Sequence variants of a minibinder against a Vibrio methyltransferase domain-containing protein

The target is a methyltransferase domain-containing protein from Vibrio, possibly represented here by a single domain. Its binding site is mostly helical, joining a stretch near the N-terminus to helices further along the chain and adjacent loop residues.

Target sequence: MCHTVNFYHHNAAQLAAQYNAVTFEQVHCAWRSYWPCSGEQVLDVGAGSGRDARWFAERGCKVVAIEPAQALRKLGKEYTSACSMNRVEWLDSALPDLAALNASVYRFDLILVSAVWMHLSPDQRVLAMAKLAQLLSASGKLVISLRHGPFDDARQSFAVSVDELEQHAMNVGLGLCYVEDSEDIQGRNGVTWQKVVLEKKRAGS

Starting binder, 68 residues: MTELEKKALEKIEEMKKKAEEEGLELFMLFYPDSNELHVLVFDPDSDDDDYDTLHIDFKKNELKYKEK

Folding the sequences together gives this model.
Amino acid sequence: MCHTVNFYHHNAAQLAAQYNAVTFEQVHCAWRSYWPCSGEQVLDVGAGSGRDARWFAERGCKVVAIEPAQALRKLGKEYTSACSMNRVEWLDSALPDLAALNASVYRFDLILVSAVWMHLSPDQRVLAMAKLAQLLSASGKLVISLRHGPFDDARQSFAVSVDELEQHAMNVGLGLCYVEDSEDIQGRNGVTWQKVVLEKKRAGS
Amino acid sequence: MTELEKKALEKIEEMKKKAEEEGLELFMLFYPDSNELHVLVFDPDSDDDDYDTLHIDFKKNELKYKEK
């Protein structure tokens, strides 16, 4: 067992805050076949503390990280500054608008929407899907995680389903290519996840 | 407990006292992918990059502190 992990666990009460200390692989292994390659452009929506953004950047991706929460964005900027200079661009923005991202300028080979979708209202999901489709490159993949089960945070949450997600995607020319269930890494009672991969549909398929 | 860990705890306690005395917020997170602990003290009512940082790299056995 790593000495550093023991230090964190033994001193957590004295550190004034306990954050979920999970790895990229623990969270995202369900869609491993779709992880981006070096040189690909990645949009990380709801980038939080920068765990995923740094992982992508260290593998050679160019990353745009979207996080509206000031504290998380500051932490993420510091954490990702260890990467090659200018590999991670941080923006104060959010779905559904992503107003800082002009589709005539930005195209992404991977768009990750992790732990965000359940906080969008049904009307916002329509707008969000349209914007994400515009930002997706021809061969790009859109990965959305769906949380099922009780919500205990202060943010408003709405029920999710693969069927609803697929319907929104079809309306904007995207199709479902992969779905996998995954367990909640935090072990919260009644909480489960689905990882959904979407892509642009070919004409006449 | 290593000397790095002792120094880290001492500095974190200093940062907690500053945050309490000045009405600032303290945020910290351990990143297992990189084996790093990051701590910030910042003004929640300010958008600027005017904040203190502590970065502990347990793999390199290094501690870096930057005051704004």

The binder faces this site with a helix, several strands and their loops. Every structure and binding outcome described here is a computational prediction, with no measurement behind it. Each step edits the best design so far, called the incumbent, and is compared with it. Edits always refer to the binder.

1. F30L scores far below the starting design, which remains the incumbent. F30, on the binder's first strand, rests against target T4 and Y8, and with leucine there the binder can no longer be placed reliably. Leucine is still hydrophobic, so the size or flat face of the ring is probably what suits this patch.

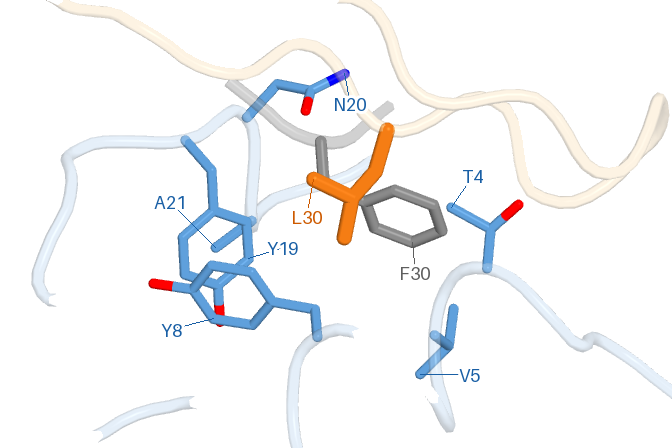
F30L beside target T4, Y8 and Y19, with the old side chain in gray, the new one in orange and target residues in blue. The close-ups each come from a single predicted structure, whose polar contacts are dashed; the text follows the consensus of the predictions, so the two can differ.

2. M28L+Y31M is much less likely to bind, by the model, and is dropped. On the incumbent's first strand, M28 touches target L15, while Y31 hydrogen-bonds to the backbone of target S49 and lies against S49, L75 and Y79. The variant has no dependable binding geometry. Methionine lacks both the ring and the hydroxyl of tyrosine, a plausible cause, but this step cannot separate the edits.

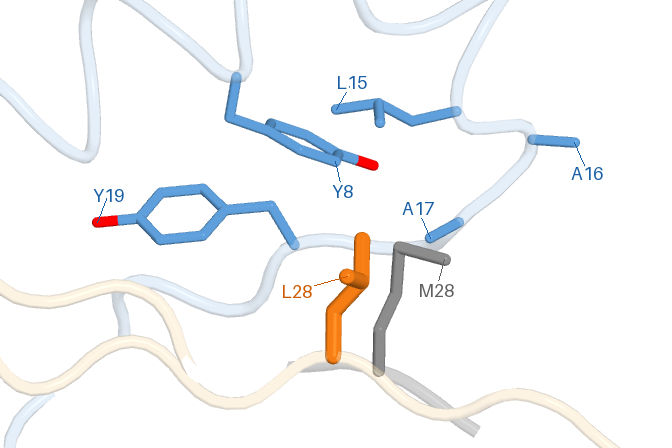
M28L with target Y8, L15, A16 and Y19.

3. D33L+F58T comes out far behind in the prediction, and neither edit is kept. Both lie in binder loops: D33 meets target T23 and hydrogen-bonds to the backbone of F24, and F58 covers target T4 and F7. After the edits, the binder's placement is uncertain. A leucine side chain cannot hydrogen-bond and threonine offers little nonpolar surface, so either loss could be responsible.

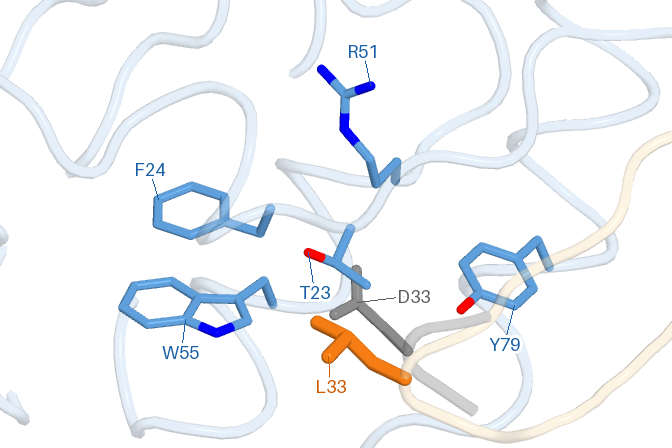
D33L, with the variant laid onto the earlier design's pose, near target T23, F24 and R51.

4. H38L scores above the incumbent and replaces it. On the binder's second strand, histidine touches only target Y79, whereas leucine also reaches L75 and E78. A nonpolar side chain probably fits better against this helix face, which presents a leucine, an aromatic ring and the carbon stem of a glutamate. The gain comes even though binder L37 loses contact with target Y8.

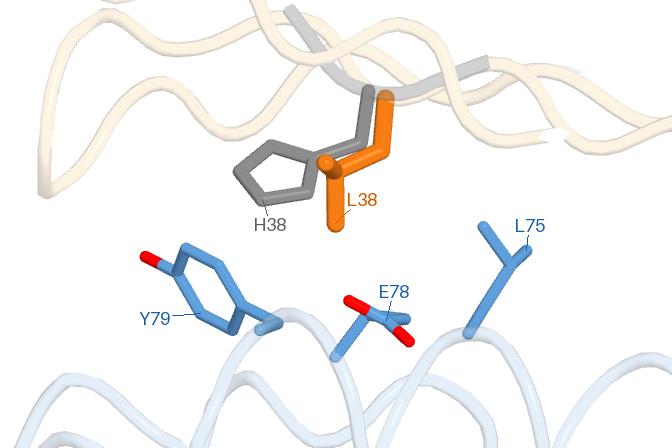
H38L facing target L75, E78 and Y79.

5. L38I comes out about level in the prediction, so leucine stays. Isoleucine meets the same target residues, L75, E78 and Y79. Moving the branch point closer to the backbone appears to matter little as long as the side chain covers this surface.

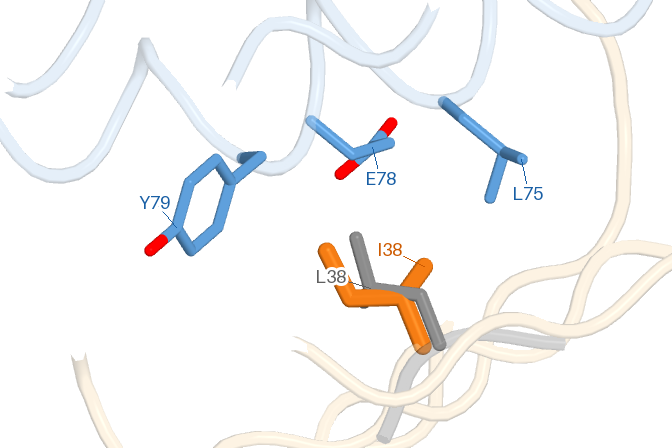
L38I beside target L75, E78 and Y79.

6. With F27Y+Y51F the binder is more likely to bind, by the model, and both edits are carried forward. On the first strand, F27 touches target Q18, A71, L72 and L75, while Y27 retains only A71. At binder loop position 51, phenylalanine still lies against target K74 and E78 but gives up the hydrogen bond to E78. Elsewhere, binder M28 gains target A16 and binder L38 loses target L75. These changes are mostly losses and do not explain the improvement.

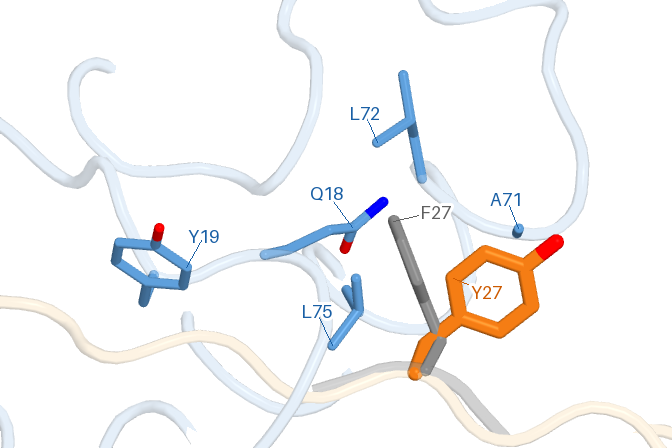
F27Y among target Q18, A71, L72 and L75.

7. The reversal Y27F scores below the incumbent, and tyrosine is retained. The ring trades target A71 for L72 and L75. Binder D49 gains a salt bridge to target K77, while binder E5 loses its hydrogen bond to target H3 and binder M28 leaves target A16. Because F51 is held constant, this step isolates a benefit from the hydroxyl of Y27. It has no evident hydrogen-bond partner on the target, so it may act by changing how the ring sits.

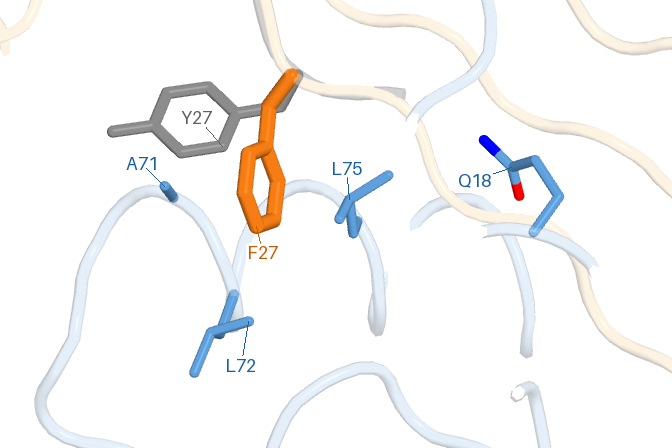
Y27F with target Q18, A71, L72 and L75.

8. Y31F+L38I falls behind in the prediction and is set aside. Binder F31 lies against target S49, L75 and Y79 but cannot form the tyrosine's hydrogen bond to the S49 backbone. Binder I38 keeps the contacts of leucine with target E78 and Y79. Nearby, binder Y27 and L29 gain target L75, and binder D33 no longer rests against target F24. Since L38I alone is neutral in step 5, the missing hydroxyl at position 31 is the likelier cause.

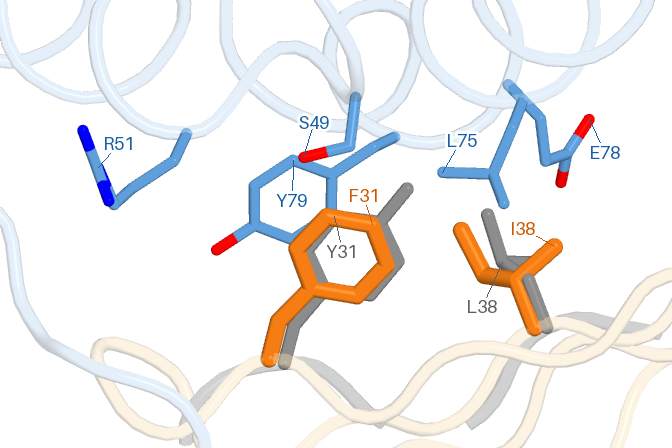
Y31F+L38I near target S49, L75, E78 and Y79.

9. L40A comes out ahead in the prediction and becomes the incumbent. On the second strand, leucine leans on target K74 and L75, whereas alanine only grazes L75. Binder Y27 and L29 now reach that same target leucine, which suggests that removing bulk lets the neighbouring strand settle against the helix. Across the site, binder M28 exchanges target A16 for N11, binder L9 leaves N11, and binder K16 loses its hydrogen bond to the target Q14 backbone.

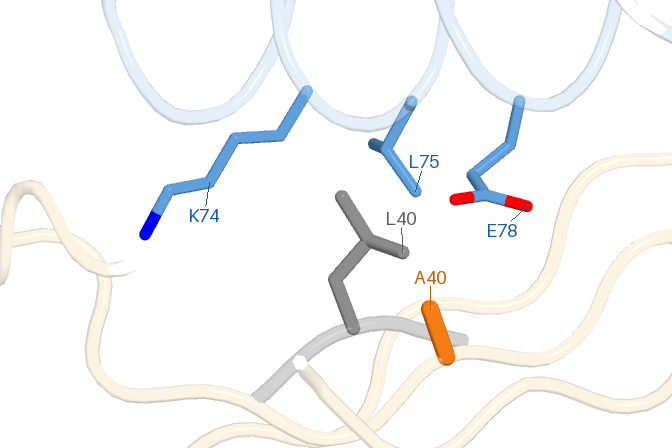
L40A opposite target K74, L75 and E78.

10. Y31T+N35H scores far below the incumbent and is discarded. Binder T31 still touches target Y79 but loses both the contact and the hydrogen bond with S49, although binder L29 now meets S49 and Y79. On the second strand, N35 only brushes target T4, and histidine finds no lasting partner. Threonine's hydroxyl probably sits too close to the backbone to stand in for tyrosine's. That fits steps 2 and 8, though a cost from N35H cannot be excluded.

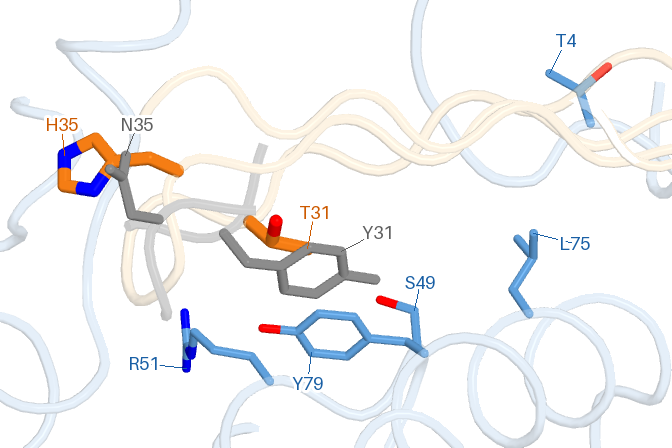
Y31T+N35H with target T4, S49, L75 and Y79.

11. S46E is about as likely to bind as the incumbent, by the model, and is not adopted. This binder loop residue hydrogen-bonds to target Q70 and K74 through its backbone both before and after the edit, which may be why the side chain matters little. New contacts from binder D43 to target K74 and from binder D47 to target Q70 bring no clear advantage.

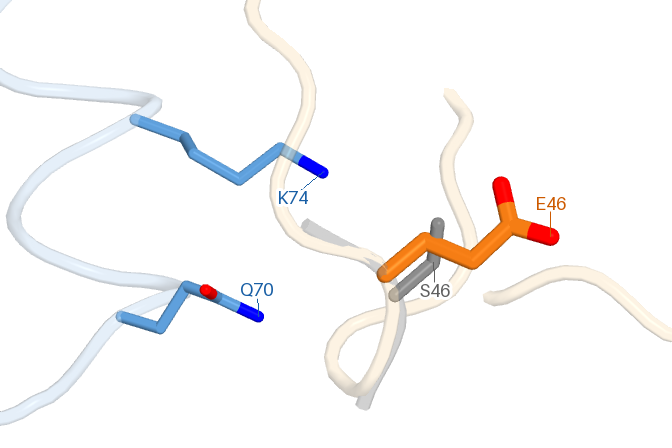
S46E next to target Q70 and K74.

12. L38M scores roughly even with the incumbent, which stays. Methionine keeps target L75 and E78 and adds Y79, while the backbone at binder D43 and D45 gains hydrogen bonds to target K74 and Q70, respectively. Together with step 5, this suggests that position 38 needs a medium-sized nonpolar side chain but is tolerant of its shape.

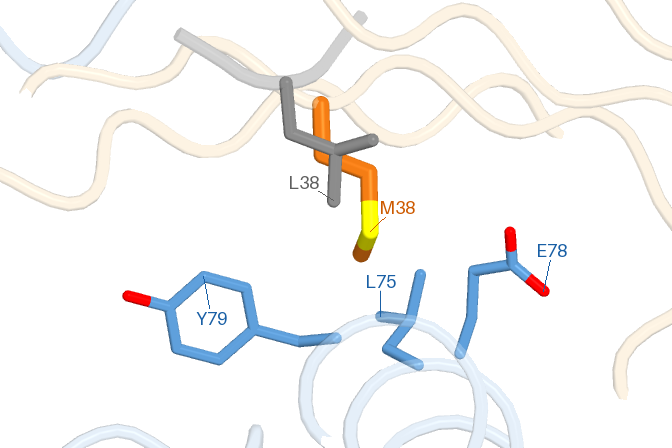
L38M against target L75, E78 and Y79.

13. M28L comes out neither ahead nor behind, and methionine remains. Leucine preserves the first strand's contact with target L15 but does not reach N11, so covering L15 appears sufficient. The result also points to Y31M as the more damaging edit in step 2, although the surrounding sequence has since changed.

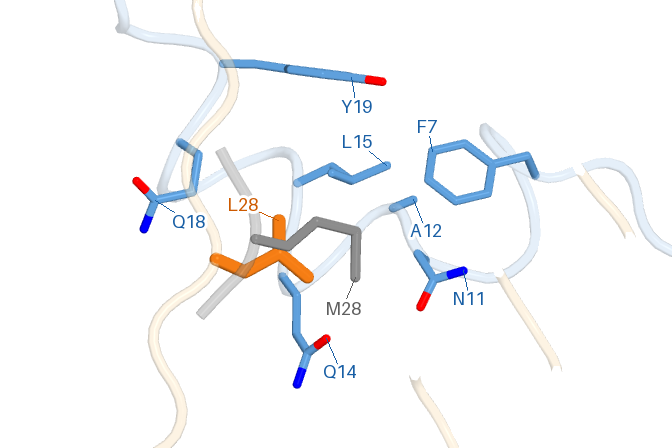
M28L near target N11, A12 and L15.

14. K16Q leaves the binder about equally likely to bind, by the model, and is not carried forward. K16, on the binder's helix, makes only a glancing contact with target N11, and glutamine makes no persistent one. The position seems too peripheral in this incumbent for its charge to matter.

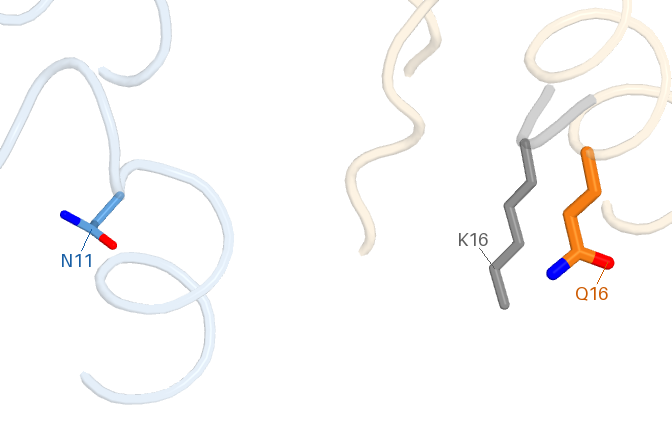
K16Q with target N11.

15. F42E puts the binder far behind in the prediction and is rejected. On the second strand, F42 spans target A71, K74 and L75. Glutamate keeps A71 and forms a salt bridge with K74 but loses L75, and the backbone hydrogen bond from binder P44 to target Q70 also disappears. The ion pair probably cannot repay the loss of the ring and the cost of drawing a charge out of water onto a largely nonpolar patch.

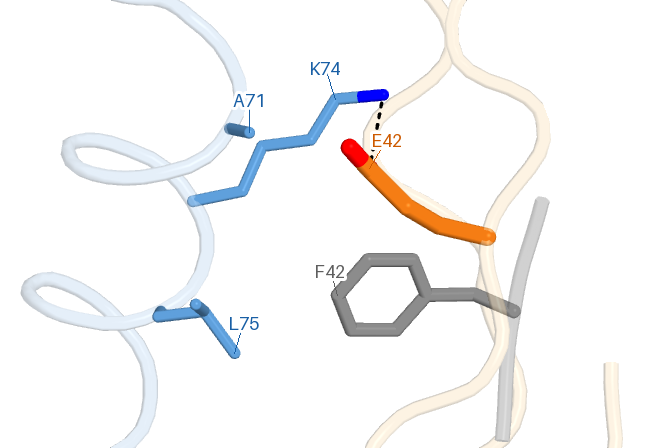
F42E facing target A71, K74 and L75.

16. E5Q scores on a par with the incumbent, which is retained. E5, on the binder's helix, rests against target F7, whereas glutamine has no stable partner. The binder also shifts: its Y27, L29 and Y31 gain target A13, A16 and N20, respectively, while its L9, M28 and P32 lose target F7, N11 and T23. These gains and losses may roughly cancel.

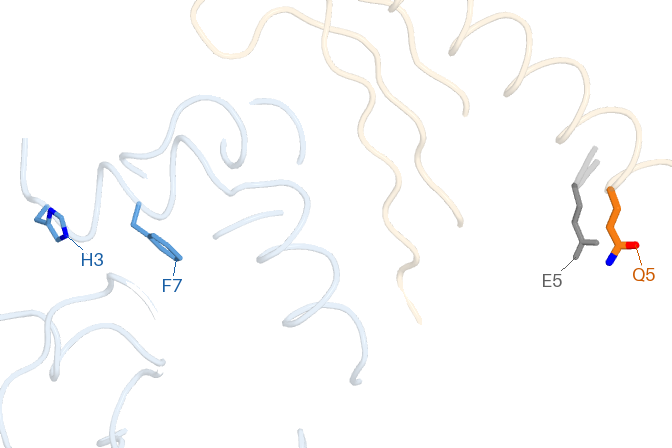
E5Q beside target H3 and F7.

17. For E5Y the prediction is essentially a tie, and glutamate stays. Tyrosine could in principle stack with target F7, but it makes no sustained contact with the target. Binder S34 gains a contact with target Y79, and binder P32 loses target A21. As in step 16, the contact from position 5 appears dispensable.

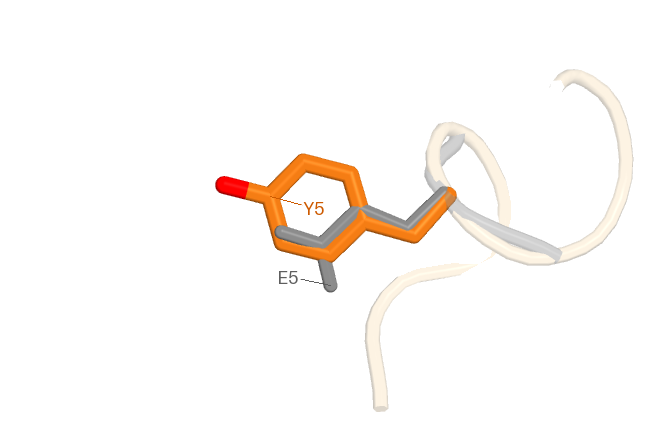
E5Y, with the old binder laid onto the new pose and no target residue close enough to be drawn.

The best design overall is the incumbent from step 9. It carries F27Y+H38L+L40A+Y51F, scores far above the starting design and has a confidently predicted interface.

Final binder: MTELEKKALEKIEEMKKKAEEEGLELYMLFYPDSNELLVAVFDPDSDDDDFDTLHIDFKKNELKYKEK

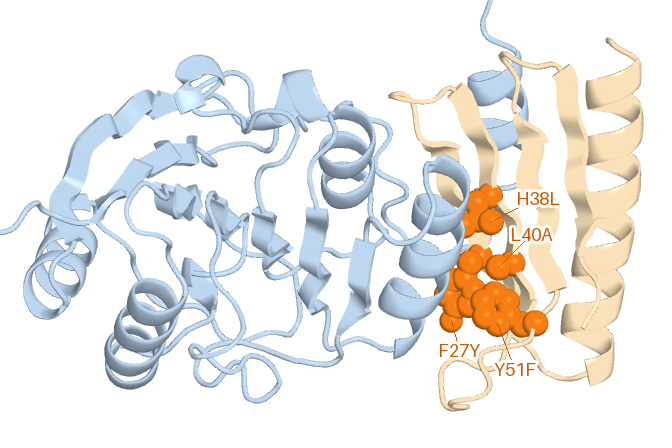
The whole final complex, with the target in pale blue, the binder in pale orange and side chains that differ from the start as orange spheres.

Against this target, the predictions favor a well-fitted, mostly nonpolar strand surface over the target helix bearing A71, K74, L75, E78 and Y79. On the binder, that means phenylalanine at 42, tyrosine at 27, leucine, isoleucine or methionine at 38, and a small alanine at 40. Binder F51 also lies on this helix, though its edit is never tested alone. Elsewhere, the predictions favor binder F30 over target T4 and Y8, and binder Y31 with its hydroxyl reaching the target S49 backbone, the latter inferred from paired edits.

Polar contacts surround this core in the model. Binder D33 hydrogen-bonds to the target F24 backbone, binder loop backbone engages target Q70 and K74, and binder E36, D49 and K66 form untested salt bridges with target R54, K77 and E78. Binder positions 5, 16, 28 and 46 tolerate the single edits tried. The changes to avoid, by the model, are leucine at 30, glutamate at 42, removal of the tyrosine hydroxyl at 27 or 31, a return to histidine at 38 or leucine at 40, and the joint loss of D33 and F58.